Designing a minibinder against a bacterial DUF4440 protein

An aspartate lies on a strand of our target, a bacterial DUF4440 domain-containing protein, between a pair of helices and a patch bordered by arginines. A 71-residue helical minibinder is modelled across this site. All structures and binding effects here come from a structure prediction model, so they are presumably reasonable guesses, but none is a measurement.

Target sequence: MNDLDLIERDRLRALVEADVDRAARLHADDFQLITPSGRVFSKEGYLEAVRSGDIDYALWDPGEIVVRSYGDVAVIRYPSEIAFTVGGTRTPRGRYWHTDLYERHDGRWQVVWSQATGIER

Starting binder: SPDLSPEDLRDAMVFAYKRSYRRVRRALARGEPVSEAVKREYLRLAVWYIRHTKSRRAARQARELLRRLFQ

The two are predicted to dock like this:
Amino acid sequence: MNDLDLIERDRLRALVEADVDRAARLHADDFQLITPSGRVFSKEGYLEAVRSGDIDYALWDPGEIVVRSYGDVAVIRYPSEIAFTVGGTRTPRGRYWHTDLYERHDGRWQVVWSQATGIER
Amino acid sequence: SPDLSPEDLRDAMVFAYKRSYRRVRRALARGEPVSEAVKREYLRLAVWYIRHTKSRRAARQARELLRRLFQ
């Protein structure tokens, strides 16, 4: 099993559990999330939203995670099923493709870019 | 269809638990009283959540807050 497969699954668990201290260690300081709607979140903005419940996950279930590694840089891709709320507005379970860029610094992998694309139901 | 799937109902329970957890934790951190109704709601949701979560850490957090709430 690739290290990044385990790391990504851990990152998703931290987000679902709203364990923002653990999540902070897995996100680079210059992290950006691009949502299916094209919104951009910084690390600080995203993790505060997760902490407060403004972005809240009931489920984030990844499928097979494909990893392409290039030394201290890697790209991962996987489909997932997600149930979440934003600002208290509930979204039914949906499916998404994820493409994430990881960088390794000082022996630690952190996600730098995460982008999600909705899959038609 | 207006019918909720079993999955949608389960997700609603997780969201309800998480809202209740945050509400209780915030009140305790501020030293604010927690009404009996809010305590009973948390107990019901936390018992459900502990049985359904695969995360040992999340289950421990739920139980820890129960202990604080009902000391």
């Amino acid at each position: 099993m690739n290290d990044l497969d385990l790391i990504e699954r851990d990152r998703l668990r931290a987000l679902v559990e709203a364990d923002v201290d653990r999540a902070a260690r897995l996100h680079a300081d210059d992290f950006q999330l691009i949502t299916p709607s094209g919104r951009v979140f910084s690390k600080e903005g995203y993790l505060e939203a997760v902490r407060s419940g403004d972005i809240d996950y009931a489920l984030w279930d990844p499928g097979e995670i494909v990893v392409r590694s290039y030394g201290d840089v890697a790209v991962i891709r996987y489909p997932s099923e997600i149930a979440f709320t934003v600002g208290g507005t509930r979204t039914p379970r949906g499916r998404y493709w994820h493409t994430d860029l990881y960088e390794r610094h000082d022996g630690r992998w952190q996600v730098v870019w995460s982008q999600a694309t909705g899959i038609e139901r | 269809s207006p019918d909720l799937s079993p999955e949608d109902l389960r997700d609603a329970m997780v969201f309800a638990y998480k809202r209740s957890y945050r509400r209780v934790r915030r009140a305790l951190a501020r030293g604010e009283p927690v009404s009996e109704a809010v305590k009973r709601e948390y107990l019901r949701l936390a018992v459900w959540y502990i049985r359904h979560t695969k995360s040992r850490r999340a289950a421990r957090q739920a139980r820890e807050l129960l202990r604080r709430l009902f000391q």

The aspartate is target Asp56, and it forms salt bridges with Lys18 and Arg22 in the binder's first helix. Earlier in that helix, Glu7, Asp8 and Asp11 pair with target Arg90 or Arg93, while the third helix lies by target Glu17. Every mutation is in the binder, and each mutant is built on and compared with the current lead, initially the starting design.

What does p.Gln61Arg do in the third helix?

Prediction: The modelled interface improves, and this mutant becomes the current lead. The glutamine has no steady target contact, whereas the longer arginine hydrogen-bonds to the backbone of target Glu17, which probably explains the gain. Nearby, binder Arg57 loses its salt bridge with target Asp19 and settles against target Arg22.

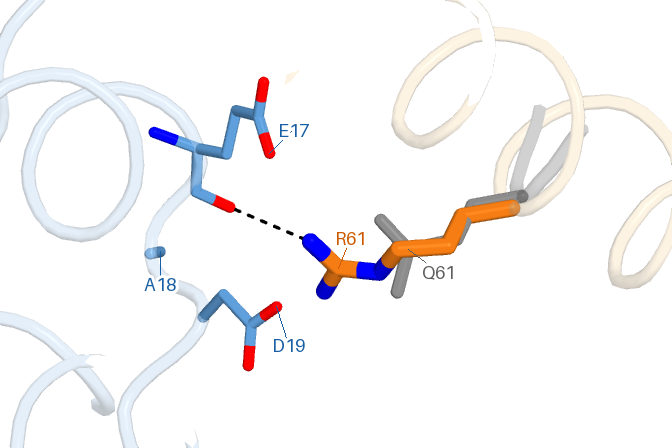
Mutation p.Gln61Arg beside target Glu17, Ala18 and Asp19, with the old side chain gray, the new one orange and target residues blue. Each close-up shows one of several predicted models, with close polar atoms joined by dashes; the discussion ignores those that don't recur across predictions.

How does p.Lys18Leu, in the first helix, fare?

Prediction: It comes out far behind in the prediction, with no reliable placement on the target. Lys18 pairs with target Asp56 and hydrogen-bonds to the backbone of target Val16 and Tyr57. Leucine has neither the charge nor the donor group for those bonds.

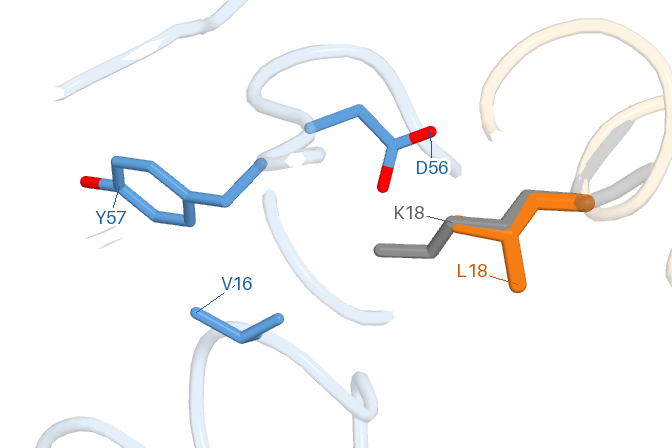
Mutation p.Lys18Leu overlaid on the lead's pose, near target Val16, Asp56 and Tyr57.

What happens when p.Arg10Glu and p.Arg22Leu are combined in the same helix?

Prediction: Predicted binding is much weaker. Glu10 removes a like-charge encounter with target Arg93 but finds no steady partner. Leu22 only grazes the target, giving up the arginine's salt bridge to target Asp56 and its hydrogen bonds to the backbone of target Val50 and Arg51. Those losses are the likelier cause, though the pair cannot be separated.

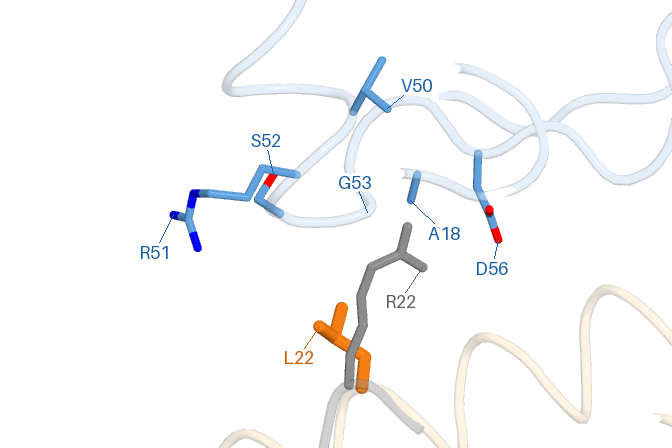
Mutation p.Arg22Leu near target Val50, Arg51, Ser52, Gly53 and Asp56.

And p.Ala12Tyr together with p.Arg22Asp?

Prediction: The modelled interface deteriorates sharply, leaving the binder's position uncertain. Tyrosine adds a large ring where alanine just brushes target Arg90, and aspartate puts a negative charge where arginine pairs with target Asp56. Either crowding or repulsion could be responsible.

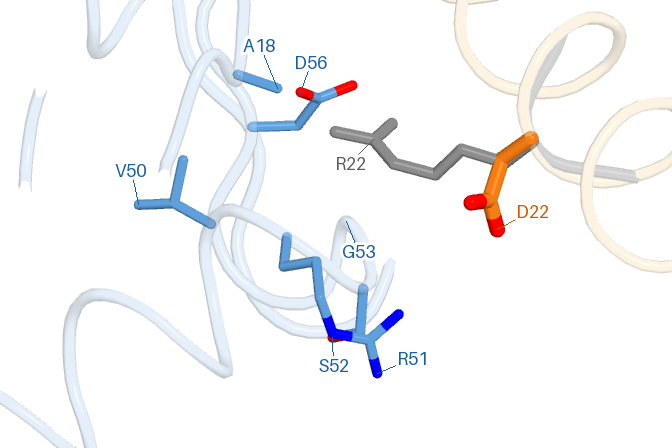
Mutation p.Arg22Asp overlaid on the lead's pose, near target Arg51, Ser52 and Asp56.

What is the effect of p.Val14Gln, midway along the first helix?

Prediction: The modelled interaction gets weaker. Both side chains rest on target Ala58, so the contacts alone do not explain it. A compact hydrophobic valine may suit the alanine's methyl group better than a flexible, polar glutamine does.

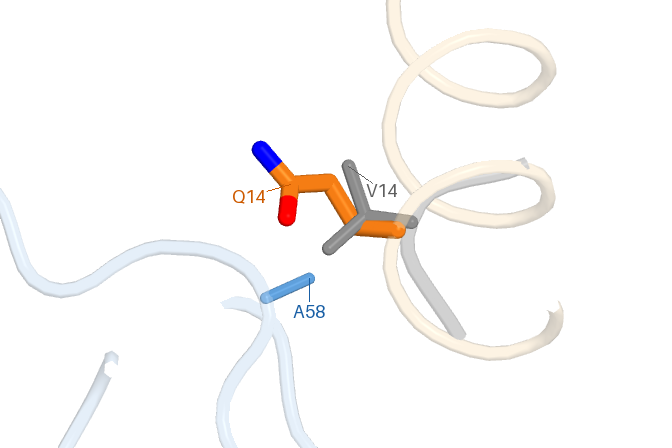
Mutation p.Val14Gln beside target Ala58.

What about p.Arg10Leu?

Prediction: Predicted binding is essentially unchanged, and the current lead stays. Arg10 sits near the like charge of target Arg93, which leucine scarcely touches. Removing that apparent repulsion brings no clear benefit, suggesting that it costs little.

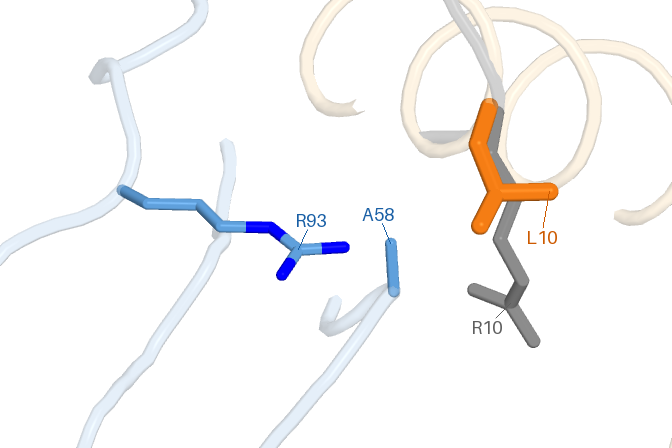
Mutation p.Arg10Leu near target Ala58 and Arg93.

How does the binder respond to p.Arg22Glu alone?

Prediction: Predicted binding is far weaker, and no dependable pose emerges. Glutamate cannot donate the arginine's hydrogen bonds to the target backbone, and it would face target Asp56 with a like charge. This single mutation shows that position 22 matters, and suggests that it contributes to the earlier leucine and aspartate results.

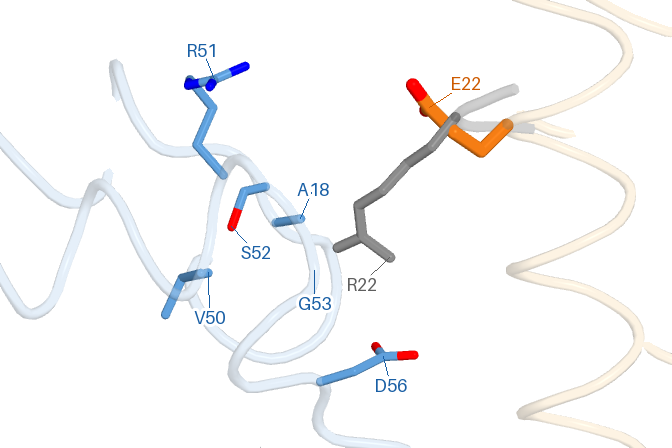
Mutation p.Arg22Glu overlaid on the lead's pose, near target Val50, Arg51 and Asp56.

What does p.Ala58Gly do in the binder's third helix?

Prediction: This mutant falls behind in the prediction. The alanine's methyl group presses against target Glu17, while glycine hardly reaches it. Glycine also tends to loosen helices, so both packing and local stability may suffer.

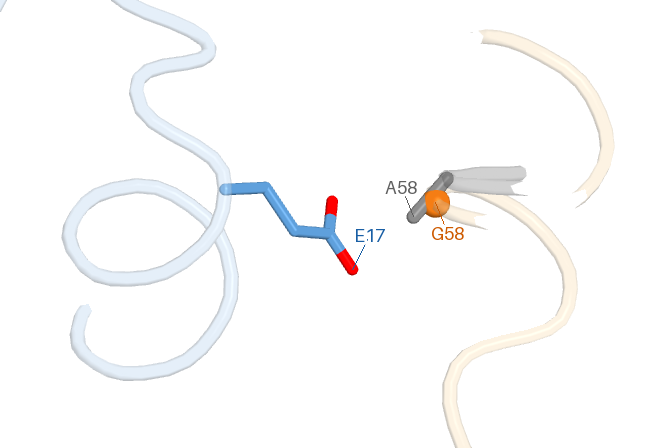
Mutation p.Ala58Gly beside target Glu17.

Back in the first helix, how does p.Phe15Leu fare?

Prediction: The modelled interaction gets stronger, and the mutation is carried forward. Phenylalanine lies against target Asp56, Tyr57, Ala58, Phe84, Thr85 and Arg90, and leucine keeps only Asp56, Ala58 and Thr85. The shrinking contact does not explain the gain, though a smaller hydrophobic side chain may let the helix sit more comfortably.

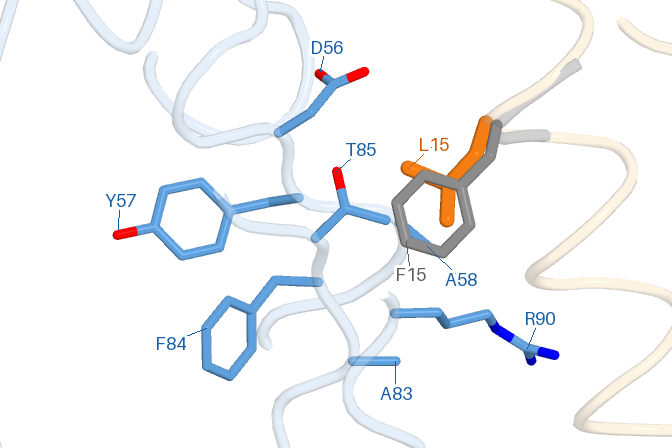
Mutation p.Phe15Leu among target Asp56, Tyr57, Ala58, Phe84, Thr85 and Arg90.

What follows from p.Asp8Lys, near the start of that helix?

Prediction: The modelled interface deteriorates badly, and the binder has no trustworthy placement. Asp8 forms a salt bridge and a backbone hydrogen bond with target Arg90. Lysine would turn the charge attraction into repulsion on an already positive patch.

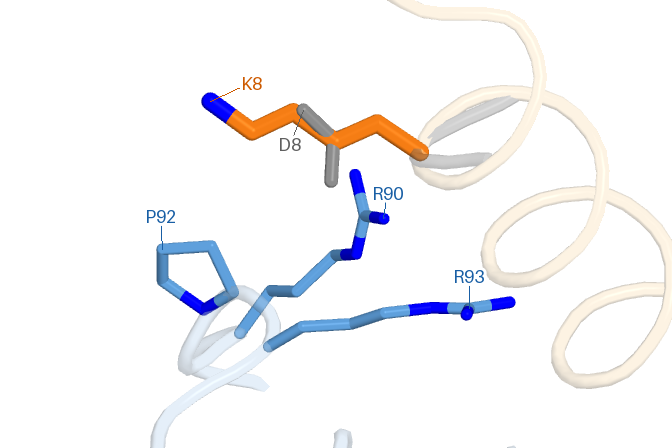
Mutation p.Asp8Lys overlaid on the lead's pose, near target Arg90, Pro92 and Arg93.

What do p.Ala12Leu and p.Leu69Ile do together?

Prediction: The pair comes out ahead in the prediction, and both join the current lead. Leu12 packs against target Arg90, which alanine only skims, although the backbone hydrogen bond between binder Asp8 and that arginine disappears. Position 69, in the third helix, has no steady target contact either way. The new packing is a plausible cause, but neither mutation is tested alone.

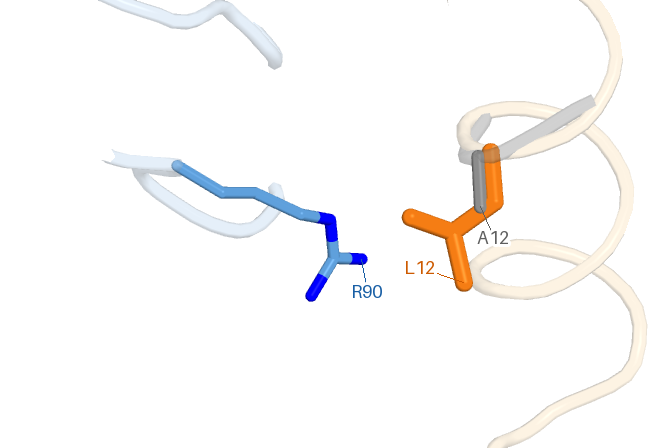
Mutation p.Ala12Leu beside target Arg90.

How does p.Leu15Val with p.Lys18Arg compare?

Prediction: Predicted binding is much weaker, with no convincing pose. Valine is shorter than leucine and may not reach target Asp56, Ala58 and Thr85. Arginine keeps the lysine's charge, but its broad tip may fit poorly by the backbone of target Val16 and Tyr57. Either of these conservative-looking changes could be at fault.

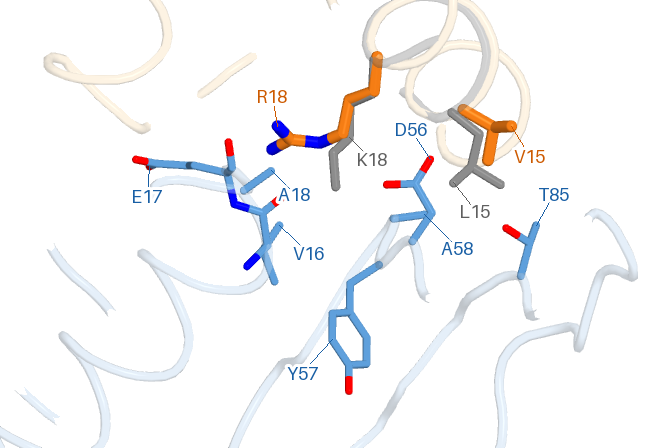
Mutations p.Leu15Val and p.Lys18Arg overlaid on the lead's pose, near target Val16, Asp56, Tyr57, Ala58 and Thr85.

What results from p.Asp8Tyr plus p.Arg26Thr, at opposite ends of the first helix's contact face?

Prediction: The modelled interaction gets far weaker. Tyr8 lies against target Arg90 without the salt bridge, and binder Glu7 loses its own bridge to target Arg93. Thr26 gives up only a faint touch on target Ser52. Binder Arg22 regains backbone hydrogen bonds that have lapsed in the lead, evidently without compensating. As with lysine at position 8, losing the acid is the likely problem, though it is not isolated here.

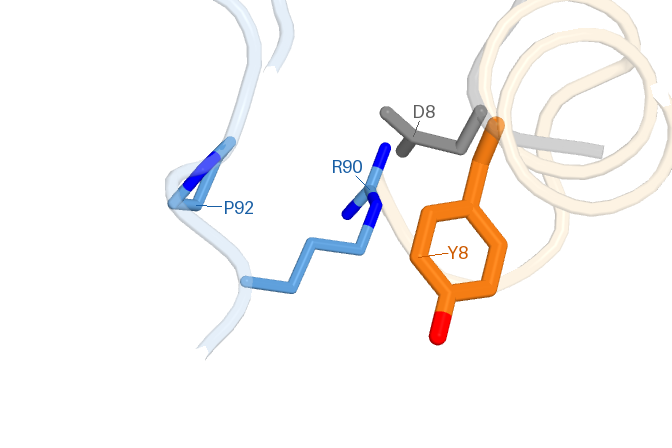
Mutation p.Asp8Tyr beside target Arg90 and Pro92.

What about p.Asp11Phe in the first helix with p.Arg57Lys in the third?

Prediction: This mutant lands far behind in the prediction and cannot be placed with confidence. Asp11 nestles against target Ala58 and Ala83 and pairs with target Arg93, whereas phenylalanine is bulky and uncharged. Lys57 keeps the positive charge of an arginine that leans on target Arg22. That looks the milder change, but their shares are unknown.

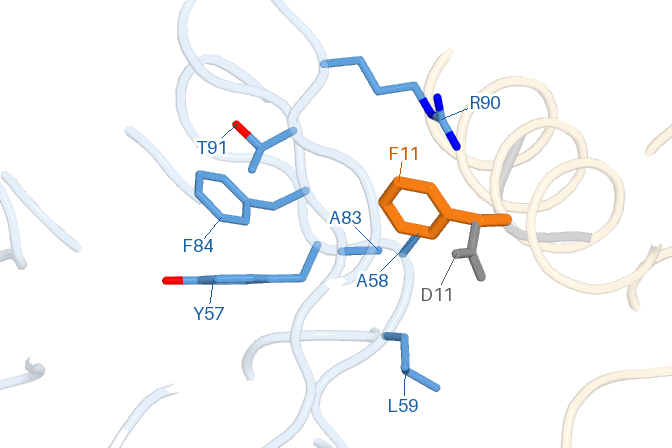
Mutation p.Asp11Phe overlaid on the lead's pose, near target Ala58, Ala83 and Arg90.

What does p.Gln71Ser do at the binder's C-terminus?

Prediction: The modelled interaction is about as strong as before, so the current lead is retained. Neither side chain has a steady target contact. Binder Arg22 again picks up hydrogen bonds to the backbone of target Val50 and Arg51, with no evident benefit.

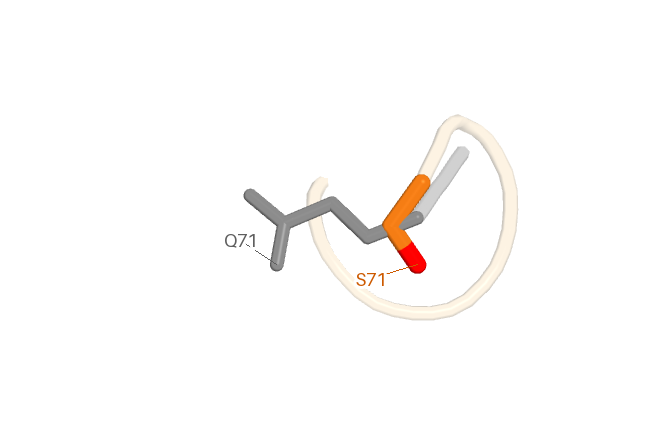
Mutation p.Gln71Ser, with no target residue close enough to draw.

How does p.Asp11Phe fare alongside p.Ala58Asp?

Prediction: The modelled interface deteriorates severely, again without a reliable pose. Phenylalanine cannot form the salt bridge to target Arg93, and aspartate brings a negative charge to the spot where alanine touches target Glu17. Both mutants carrying Phe11 fare poorly, which casts suspicion on it, but each has a second mutation.

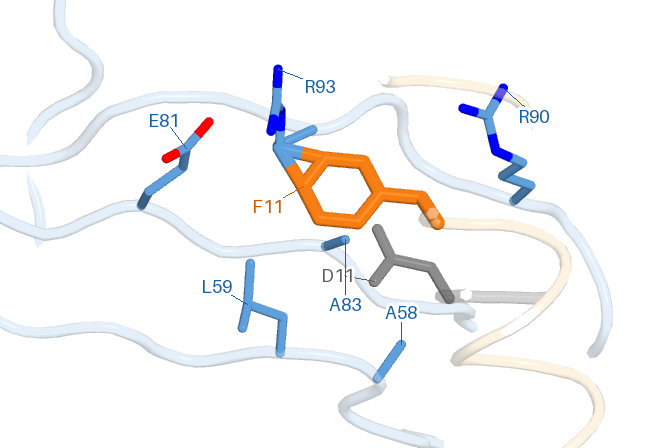
Mutation p.Asp11Phe near target Ala58, Glu81, Ala83, Arg90 and Arg93.

What happens with p.Arg61Gln, which restores the starting residue?

Prediction: Predicted binding is weaker, so Arg61 stays. Glutamine loses the hydrogen bond to the backbone of target Glu17, and the return of binder Arg22's backbone hydrogen bonds does not make up for it. The arginine's advantage therefore persists alongside the later mutations.

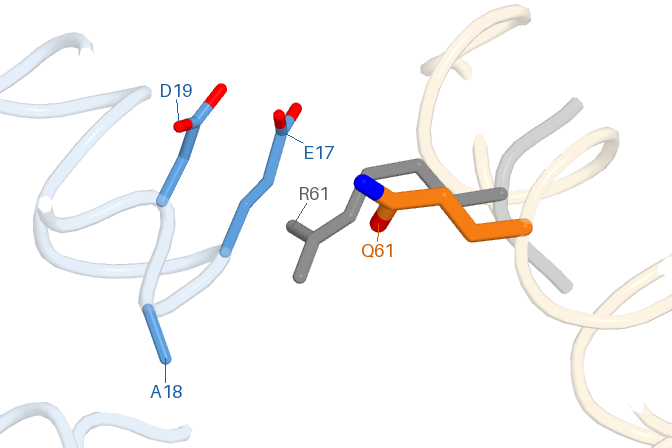
Mutation p.Arg61Gln beside target Glu17, Ala18 and Asp19.

The best design overall carries p.Ala12Leu, p.Phe15Leu, p.Gln61Arg and p.Leu69Ile. Its predicted binding is far stronger than that of the starting design, and its interface is modelled with confidence.

Final binder: SPDLSPEDLRDLMVLAYKRSYRRVRRALARGEPVSEAVKREYLRLAVWYIRHTKSRRAARRARELLRRIFQ

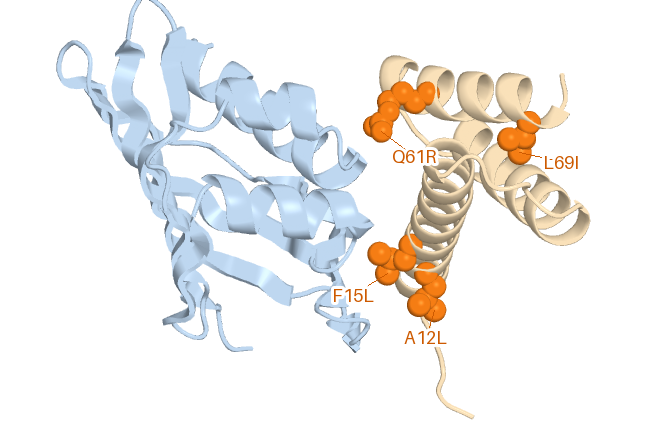
The final complex, with the target pale blue, the binder pale orange and side chains that differ from the start as orange spheres.

For this target, the predictions favor a first helix that is acidic at one end, hydrophobic in the middle and basic further on. Binder Asp8 pairs with target Arg90, and Glu7 and Asp11 with target Arg93, although Glu7 is never mutated and Asp11 never alone. Binder Lys18 and Arg22 supply positive charge to target Asp56, with the lysine also bonding to the target backbone.

Between these charges, the predictions favor modest hydrophobic side chains on the binder: valine at 14, leucine over phenylalanine at 15 and, less certainly, leucine at 12. In the third helix, they favor alanine at 58 against target Glu17, and arginine at 61 to reach that residue's backbone. Binder positions 10 and 71 look more tolerant.

The changes to avoid, on these predictions, are removing or reversing the binder's charges at 8, 18 and 22, or putting glutamine at 14 or glycine at 58. An aromatic ring at 11 is also suspect.